The target was a helix-turn-helix domain protein from Cyanophyceae.

Target sequence: MTFGVIFVKDLYKSVVNKYMGLVRLRIREYAKERGWTIKEVSERSGVVYSTLRTYARSPGLATVDVTALQKLARTFDVMMEDLIEVVEE

Starting minibinder sequence: SRAEVLKSLAVVLANIKDAIDRLGGNEEVVNQLAEILIYLFKVLGMPDKDKVVRKLREIRRELESINANN

The predicted pose of the binder on its target:
Amino acid sequence: MTFGVIFVKDLYKSVVNKYMGLVRLRIREYAKERGWTIKEVSERSGVVYSTLRTYARSPGLATVDVTALQKLARTFDVMMEDLIEVVEE
Amino acid sequence: SRAEVLKSLAVVLANIKDAIDRLGGNEEVVNQLAEILIYLFKVLGMPDKDKVVRKLREIRRELESINANN
């Protein structure tokens, strides 16, 4: 069965909209535990500072960049799942 | 638990988005992603949350394999 990328994008958005309401990344919490500023997290992780600030401030991010998650998880020495908190409504 | 399901799902969705963005020009990969997403709807409807988490982990491994081989 052959599908177009538009169909795939629509299915993806449907799952996100149905199940992923409010998502927080525990960036501030892990930085605080280590005595790091958000700028220092950016320098250690290689995640662009503006992206990191957005991720740290925005409860309910529906989708996050997996590469950024991997970099942050590695920097904090946690699993990617440990970075994610889903805030139920 | 529902929290474990949603954490696992968030990681699965991040991997799907990465595959769409990087491999969306590959028709075989696009077809695999469609089948995975259709299956994901079925998995998320299951009542046994421990089983859902296990199946989400299986899906994650499949996505990682697709990404590694392309």
């Amino acid at each position: 069965m052959t599908f177009g990328v538009i169909f795939v994008k629509d299915l993806y958005k449907s799952v996100v909209n149905k199940y992923m309401g409010l998502v927080r990344l525990r960036i501030r919490e892990y930085a605080k535990e280590r005595g790091w500023t958000i700028k220092e997290v950016s320098e250690r992780s290689g995640v662009v500072y503006s992206t990191l600030r957005t991720y740290a401030r925005s409860p309910g991010l529906a989708t996050v960049d997996v590469t950024a998650l991997q970099k942050l998880a590695r920097t904090f020495d946690v699993m990617m799942e440990d970075l994610i908190e889903v805030v139920e409504e | 638990s529902r929290a474990e399901v949603l954490k696992s799902l968030a990681v699965v969705l991040a991997n799907i988005k990465d595959a769409i963005d990087r491999l969306g020009g590959n028709e075989e990969v696009v077809n695999q992603l469609a089948e995975i997403l259709i299956y994901l709807f079925k998995v998320l409807g299951m009542p046994d949350k421990d089983k859902v988490v296990r199946k989400l982990r299986e899906i994650r491994r499949e996505l990682e394999s697709i990404n590694a081989n392309n």

All structures and changes in binding described here were computed, and none was measured experimentally.

## Round 1: L13D/G24E/F41K

L13D/G24E/F41K was predicted to bind more weakly than the starting design, which remained the reference. In binder helix 1, Leu13 had rested against target Tyr12, Val15, Val16 and Met20; Asp13 kept only Tyr12, now with a hydrogen bond. The binder's loop position 24 stayed peripheral, while Lys41 in helix 2 retained target Val15 but lost Ser14. Placing a carboxylate in a hydrophobic patch was a likely cost, though the mutations were not tested separately.

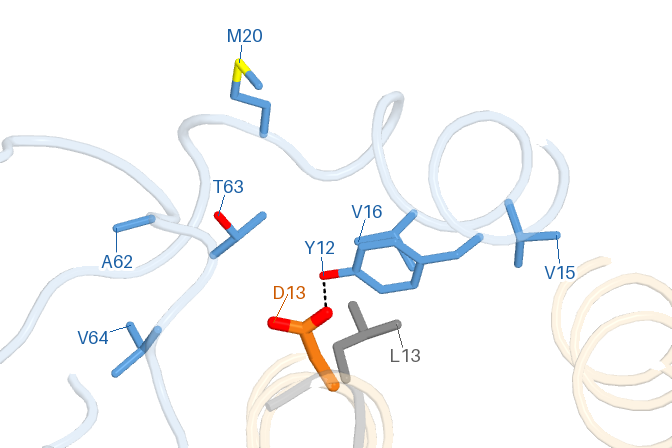
L13D, with the old side chain in gray, the new one in orange and target residues, including Tyr12, Val15, Val16 and Met20, in blue. Throughout, dashed lines are the polar contacts of just the one model drawn; a bond that most other predictions lack is treated as absent in the text.

## Round 2: L33A

L33A was predicted to weaken binding greatly and was dropped. Leu33, in binder helix 2, had only grazed target Val8, yet the variant could not be placed reliably on the target. So marginal a contact does not explain the loss; the leucine may have supported the binder's own fold.

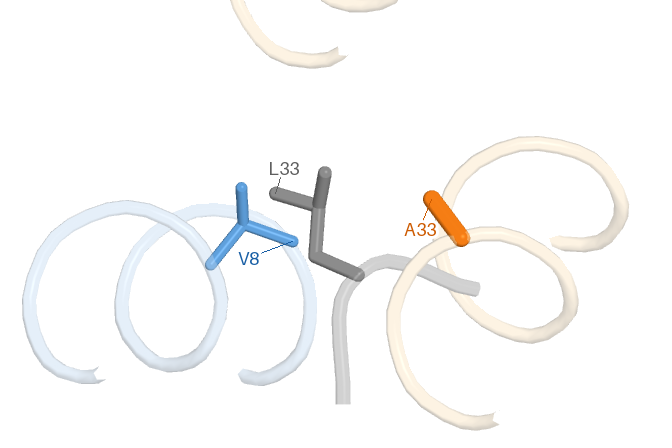
L33A beside target Val8.

## Round 3: E27K

With E27K, the binder was predicted to bind much more weakly, and the reference stood. Glu27 in binder helix 2 had lain against target Thr2, while the lysine variant had no dependable binding geometry. Reversing the charge may have disturbed local electrostatics, but the contacts left the cause open.

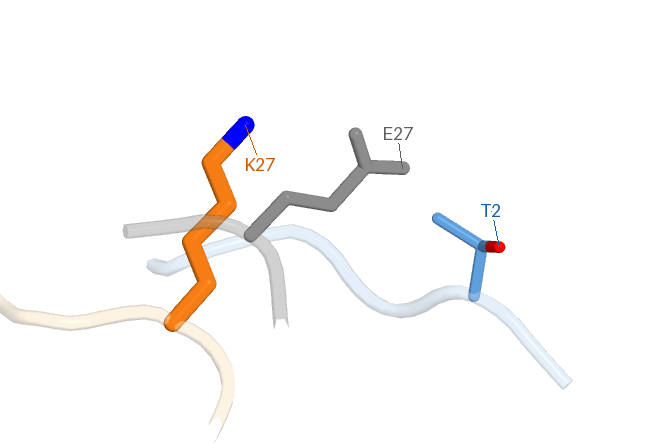
E27K overlaid on the reference pose, near target Thr2.

## Round 4: L40E

L40E was predicted to weaken binding sharply and was not kept. Leu40 in binder helix 2 had touched target Val15, and after the mutation the binder's placement became uncertain. Glutamate was probably a poor match for this nonpolar spot.

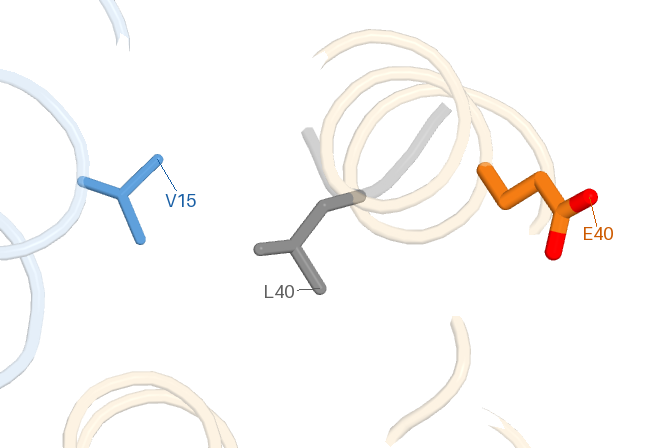
L40E superimposed on the reference pose, with target Val15.

## Round 5: F41E

The F41E variant was predicted to bind more tightly and became the reference. Binder Phe41 had contacted target Ser14 and Val15, whereas Glu41 kept only Val15. Elsewhere, binder Leu6 reached target Met20 and binder Ala14 met target Asp65, although binder Leu40 left target Val15 and binder Lys7 approached the like-charged target Arg26. The aromatic ring appeared dispensable, and the gain may have come from a shift in how the binder sat.

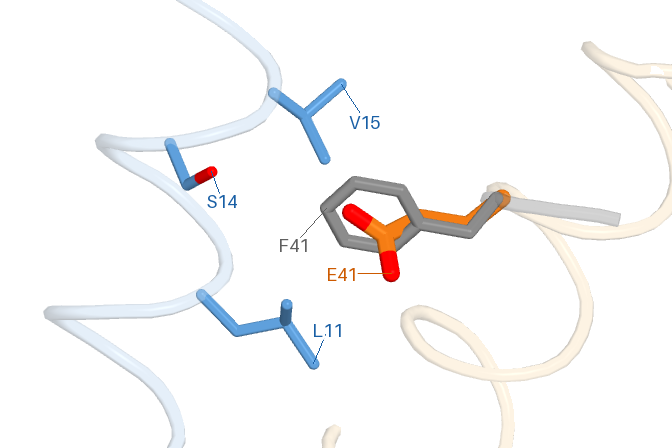
F41E with target Leu11, Ser14 and Val15.

## Round 6: L9Q/A14V/A34H

Together, L9Q/A14V/A34H were predicted to weaken binding greatly, and none was retained. In binder helix 1, Leu9 had covered target Val15, Tyr19 and Met20, and Ala14 had sat against target Asp65 and Val66, sharing a backbone hydrogen bond with the latter. Ala34 in binder helix 2 had faced target Phe3 and Phe7. The variant gave no reliable complex. Added polarity at position 9 or added bulk at either alanine could have been responsible.

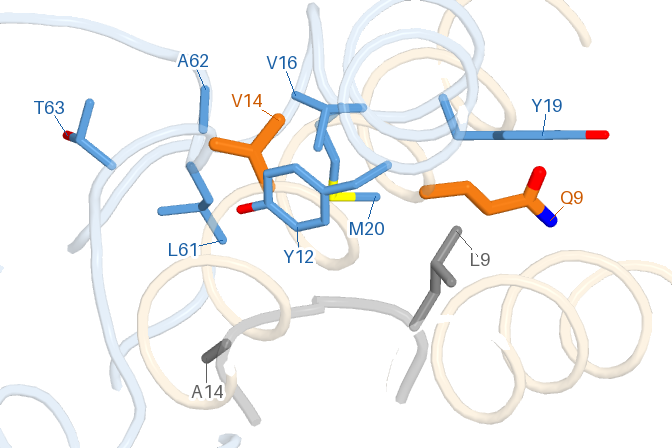
A14V and L9Q overlaid on the reference pose, with target residues including Tyr12, Val16, Tyr19 and Met20.

## Round 7: K7Y

The K7Y variant was predicted to bind far more weakly and was set aside. Lys7 in binder helix 1 had touched target Ile84 while lying near target Arg26. Tyrosine removed that charge pairing, spread over target Glu81, Ile84 and Val86, and hydrogen-bonded to the Ile84 backbone. However, binder Leu6 lost target Met20, and binder Ala14 lost target Asp65 and its backbone bond to Val66. The local gains seem to have come at the expense of the fit along the helix.

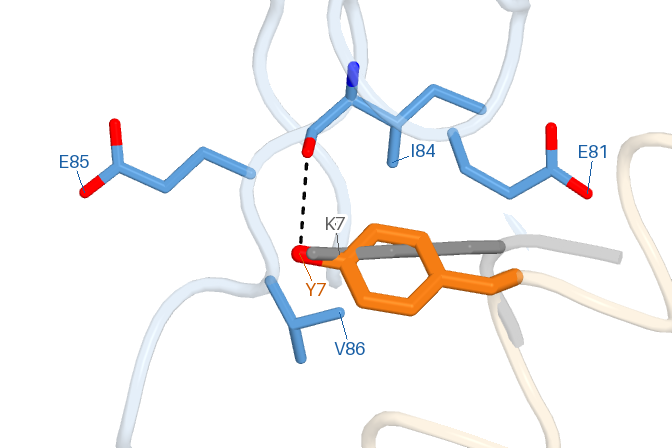
K7Y next to target Glu81, Ile84, Glu85 and Val86.

## Round 8: D18R

D18R was predicted to strengthen binding and joined F41E in the reference. Asp18 in binder helix 1 had touched target Val66 but lay close to another negative charge, target Asp65. Arg18 kept the Val66 contact and added a hydrogen bond to target Thr67, while binder Lys17 reached target Val64. Both the relief of repulsion and the longer side chain's ability to donate hydrogen bonds plausibly helped.

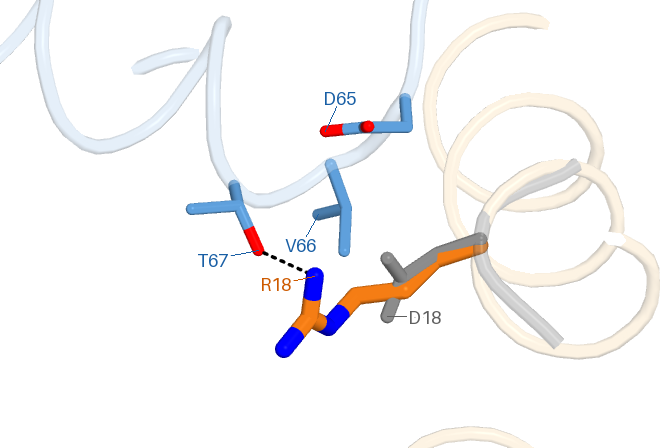
D18R with target Asp65, Val66 and Thr67.

## Round 9: A14P

A14P gave a binder predicted to bind much more weakly, so alanine stayed. Binder Pro14 contacted target Val66 and Leu69, but the backbone hydrogen bond from Ala14 to Val66 was gone, as was the contact between binder Leu6 and target Met20. Proline lacks an amide hydrogen and tends to bend helices, so it probably distorted helix 1.

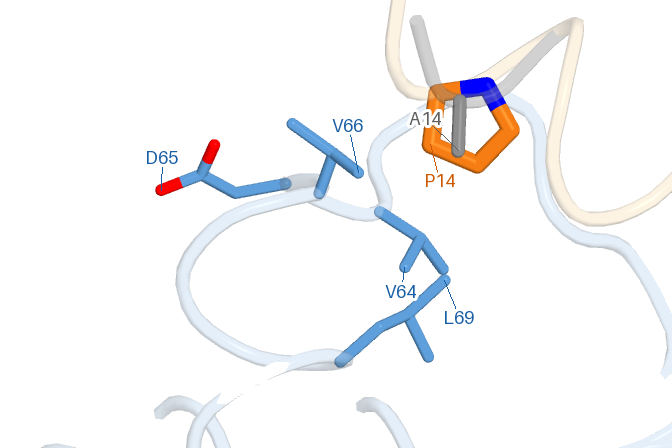
A14P among target Val64, Asp65, Val66 and Leu69.

## Round 10: R60K

R60K was predicted to leave binding essentially unchanged, and the reference kept arginine. Arg60 in binder helix 3 had formed a salt bridge with target Glu81. Lys60 made no persistent target contact, while binder Leu6 picked up target Val23. Either the bridge contributed little here or its loss was offset.

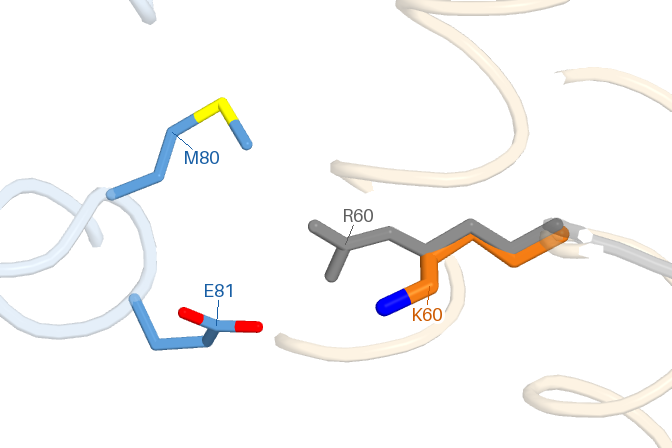
R60K near target Met80 and Glu81.

## Round 11: R60M

R60M was predicted to weaken binding and was discarded. Binder Met60 gave up the salt bridge to target Glu81 and found no lasting partner. Lysine had lost the same bridge without penalty, so the bridge alone cannot explain the result. A positive charge near Glu81 may have helped even without direct pairing.

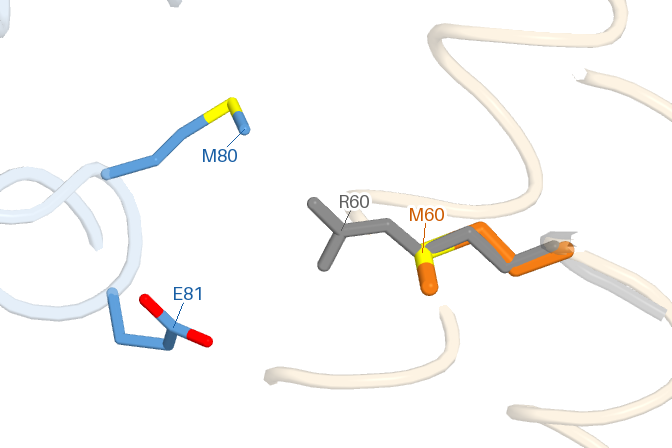
R60M near target Met80 and Glu81.

## Round 12: K7N

The K7N variant was predicted to bind far more weakly and was not adopted. Binder Asn7 lost the lysine's contact with target Ile84 and only brushed Glu81. Binder Leu6 and Leu13 lost target Tyr19 and Val15, respectively, and the backbone bond between binder Ala14 and target Val66 disappeared. Binder Glu41 gained a salt bridge to target Lys18 and contact with Tyr19, apparently too little to compensate. With tyrosine also disfavored, lysine's long, flexible chain seemed to suit position 7 despite the nearby target Arg26.

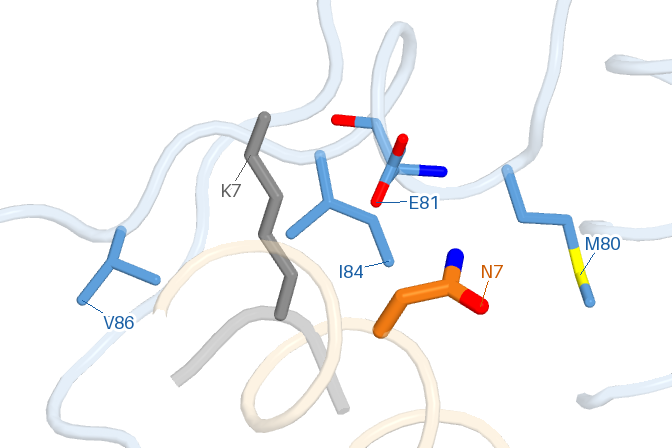
K7N with target Met80, Glu81, Ile84 and Val86.

## Round 13: L6V

L6V was predicted to weaken binding substantially, leaving the reference as it was. Leu6 in binder helix 1 had spanned target Tyr19, Met20 and Val86, and the shorter valine missed Tyr19. Binder Ala10 and Leu13 also lost target Ile84 and Val15, respectively, and binder Ala14 lost its backbone bond, although binder Glu41 again engaged target Lys18 and Tyr19. Valine's shorter reach and lower helix propensity may have unsettled helix 1.

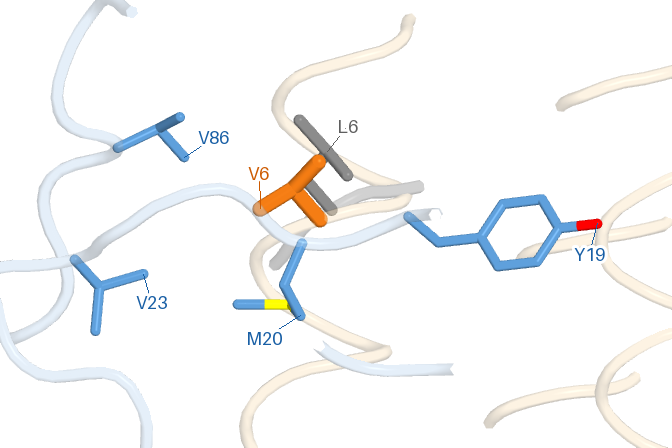
L6V against target Tyr19, Met20, Val23 and Val86.

## Round 14: L13I/N15S/I38Q

L13I/N15S/I38Q was predicted to bind more weakly and was not carried forward. On the binder, Ile13 kept target Tyr12, Val16 and Met20 but lost Val15; Ser15 scarcely reached target Val66, which Asn15 had contacted; and Gln38 in helix 2 only skimmed target Phe3, where Ile38 had packed. Binder Leu6 left target Tyr19 and Met20, and the binder again traded the Ala14 backbone bond for the Glu41 contacts. Looser packing was a plausible cause, with no single mutation identifiable as responsible.

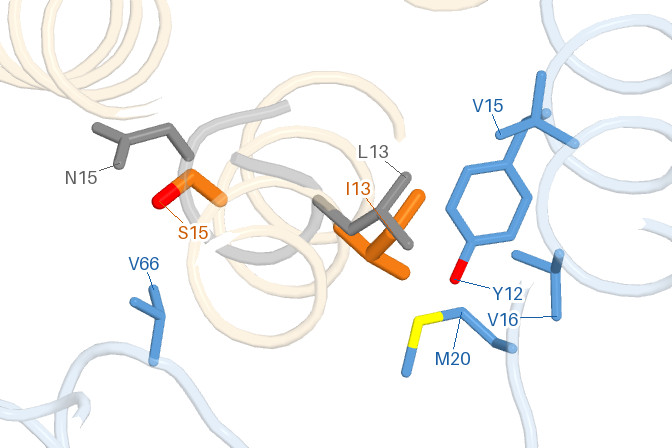
L13I and N15S with target Tyr12, Val15, Val16, Met20 and Val66.

## Round 15: L9A/A10N/K17F

L9A/A10N/K17F was predicted to weaken binding greatly and was rejected. Along binder helix 1, Ala9 kept target Met20 but lost Tyr19, Asn10 touched target Met20 in place of Ile84, and Phe17 kept target Tyr12 but lost Thr63 and Val64. Elsewhere, the gains and losses matched those of round 12. The helix appeared to have lost its hold on several parts of the site, though the individual effects could not be separated.

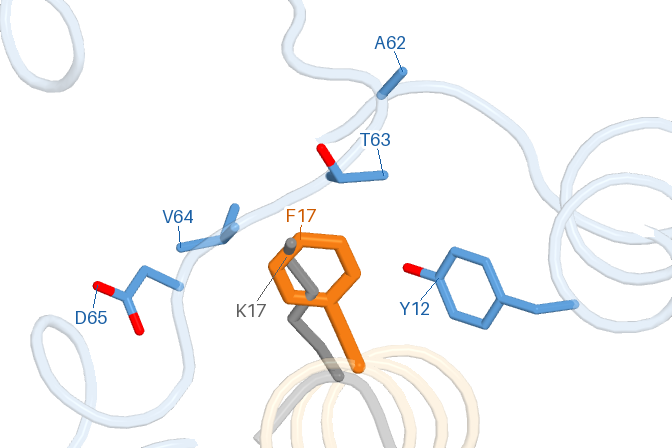
K17F beside target residues including Tyr12, Thr63 and Val64.

## Round 16: S8H/N15L/R60K

S8H/N15L/R60K was predicted to bind more tightly and became the reference. In binder helix 1, His8 reached target Glu81, where Ser8 had made no lasting contact, and Leu15 replaced asparagine against target Val66. Binder Lys60 preserved the salt bridge to target Glu81 this time. Binder Arg18 added a hydrogen bond to target Gln70, binder Val30 met target Phe3, and binder Glu41 paired with target Lys18. Meanwhile, binder Leu6 and Leu9 both left target Tyr19, and Leu6 also left Met20.

Since R60K alone had been neutral, the gain probably involved His8, the nonpolar match of Leu15 with target Val66, or the combination.

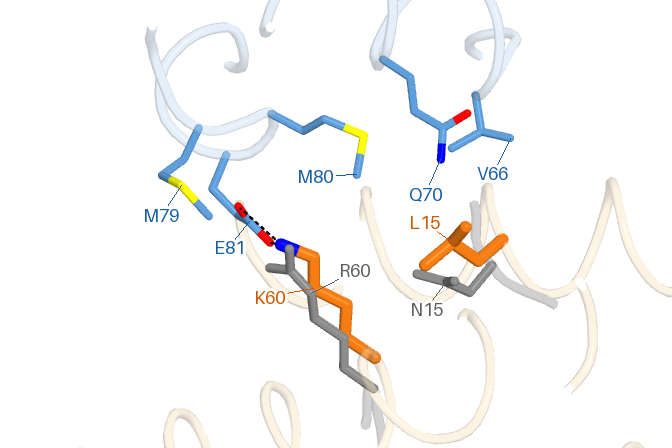
R60K and N15L with target Val66, Gln70, Met79, Met80 and Glu81.

## The resulting design

The best design overall carried S8H/N15L/D18R/F41E/R60K. It was predicted to bind far more tightly than the start, with a confidently modelled interface.

Final sequence: SRAEVLKHLAVVLALIKRAIDRLGGNEEVVNQLAEILIYLEKVLGMPDKDKVVRKLREIKRELESINANN

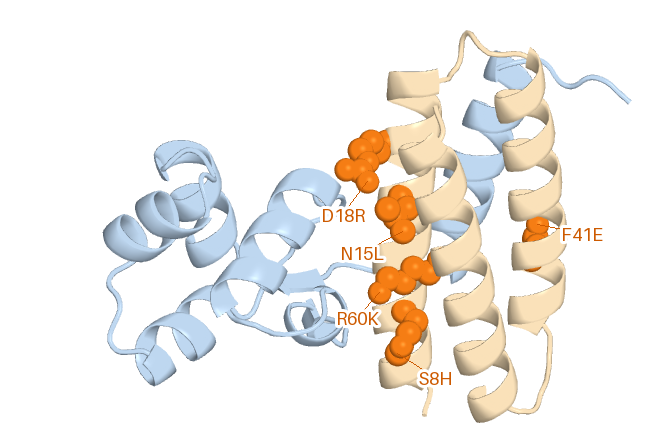
The whole final complex, with the target in pale blue, the binder in pale orange and side chains that differ from the start as orange spheres.

## What the target wants

The predictions favored a largely hydrophobic face across binder helices 1 and 2. In helix 1, Leu9, Leu13, Ile16 and Ile20 covered the target surface formed by Val8, Tyr12, Val16 and Met20, while binder Leu6, Ala10 and Val11 met target Val86, Ile84 and Met80. A small residue at binder position 14 and a leucine at 15 lay against target Val66. In helix 2, Val30, Asn31, Ala34 and Ile38 gathered around target Phe3, with binder Leu37 on target Leu11 and Tyr12.

Around this face, the favored binder residues were charged: arginine at 18 near target Asp65, Thr67 and Gln70, glutamate at 41 near target Lys18, lysine or arginine at 60 near target Glu81, and lysine at 7 along target Ile84.

The predictions disfavored shortening binder Leu6 or Leu33, tyrosine or asparagine at 7, proline at 14, lysine at 27, glutamate at 40 and methionine at 60. Polar replacements at 9, 10, 13, 34 and 38 also accompanied weaker predicted binding, though only in combination with other mutations. New local contacts were no guarantee of a predicted gain, so each side chain is best judged by how the whole of helix 1 sits on the target.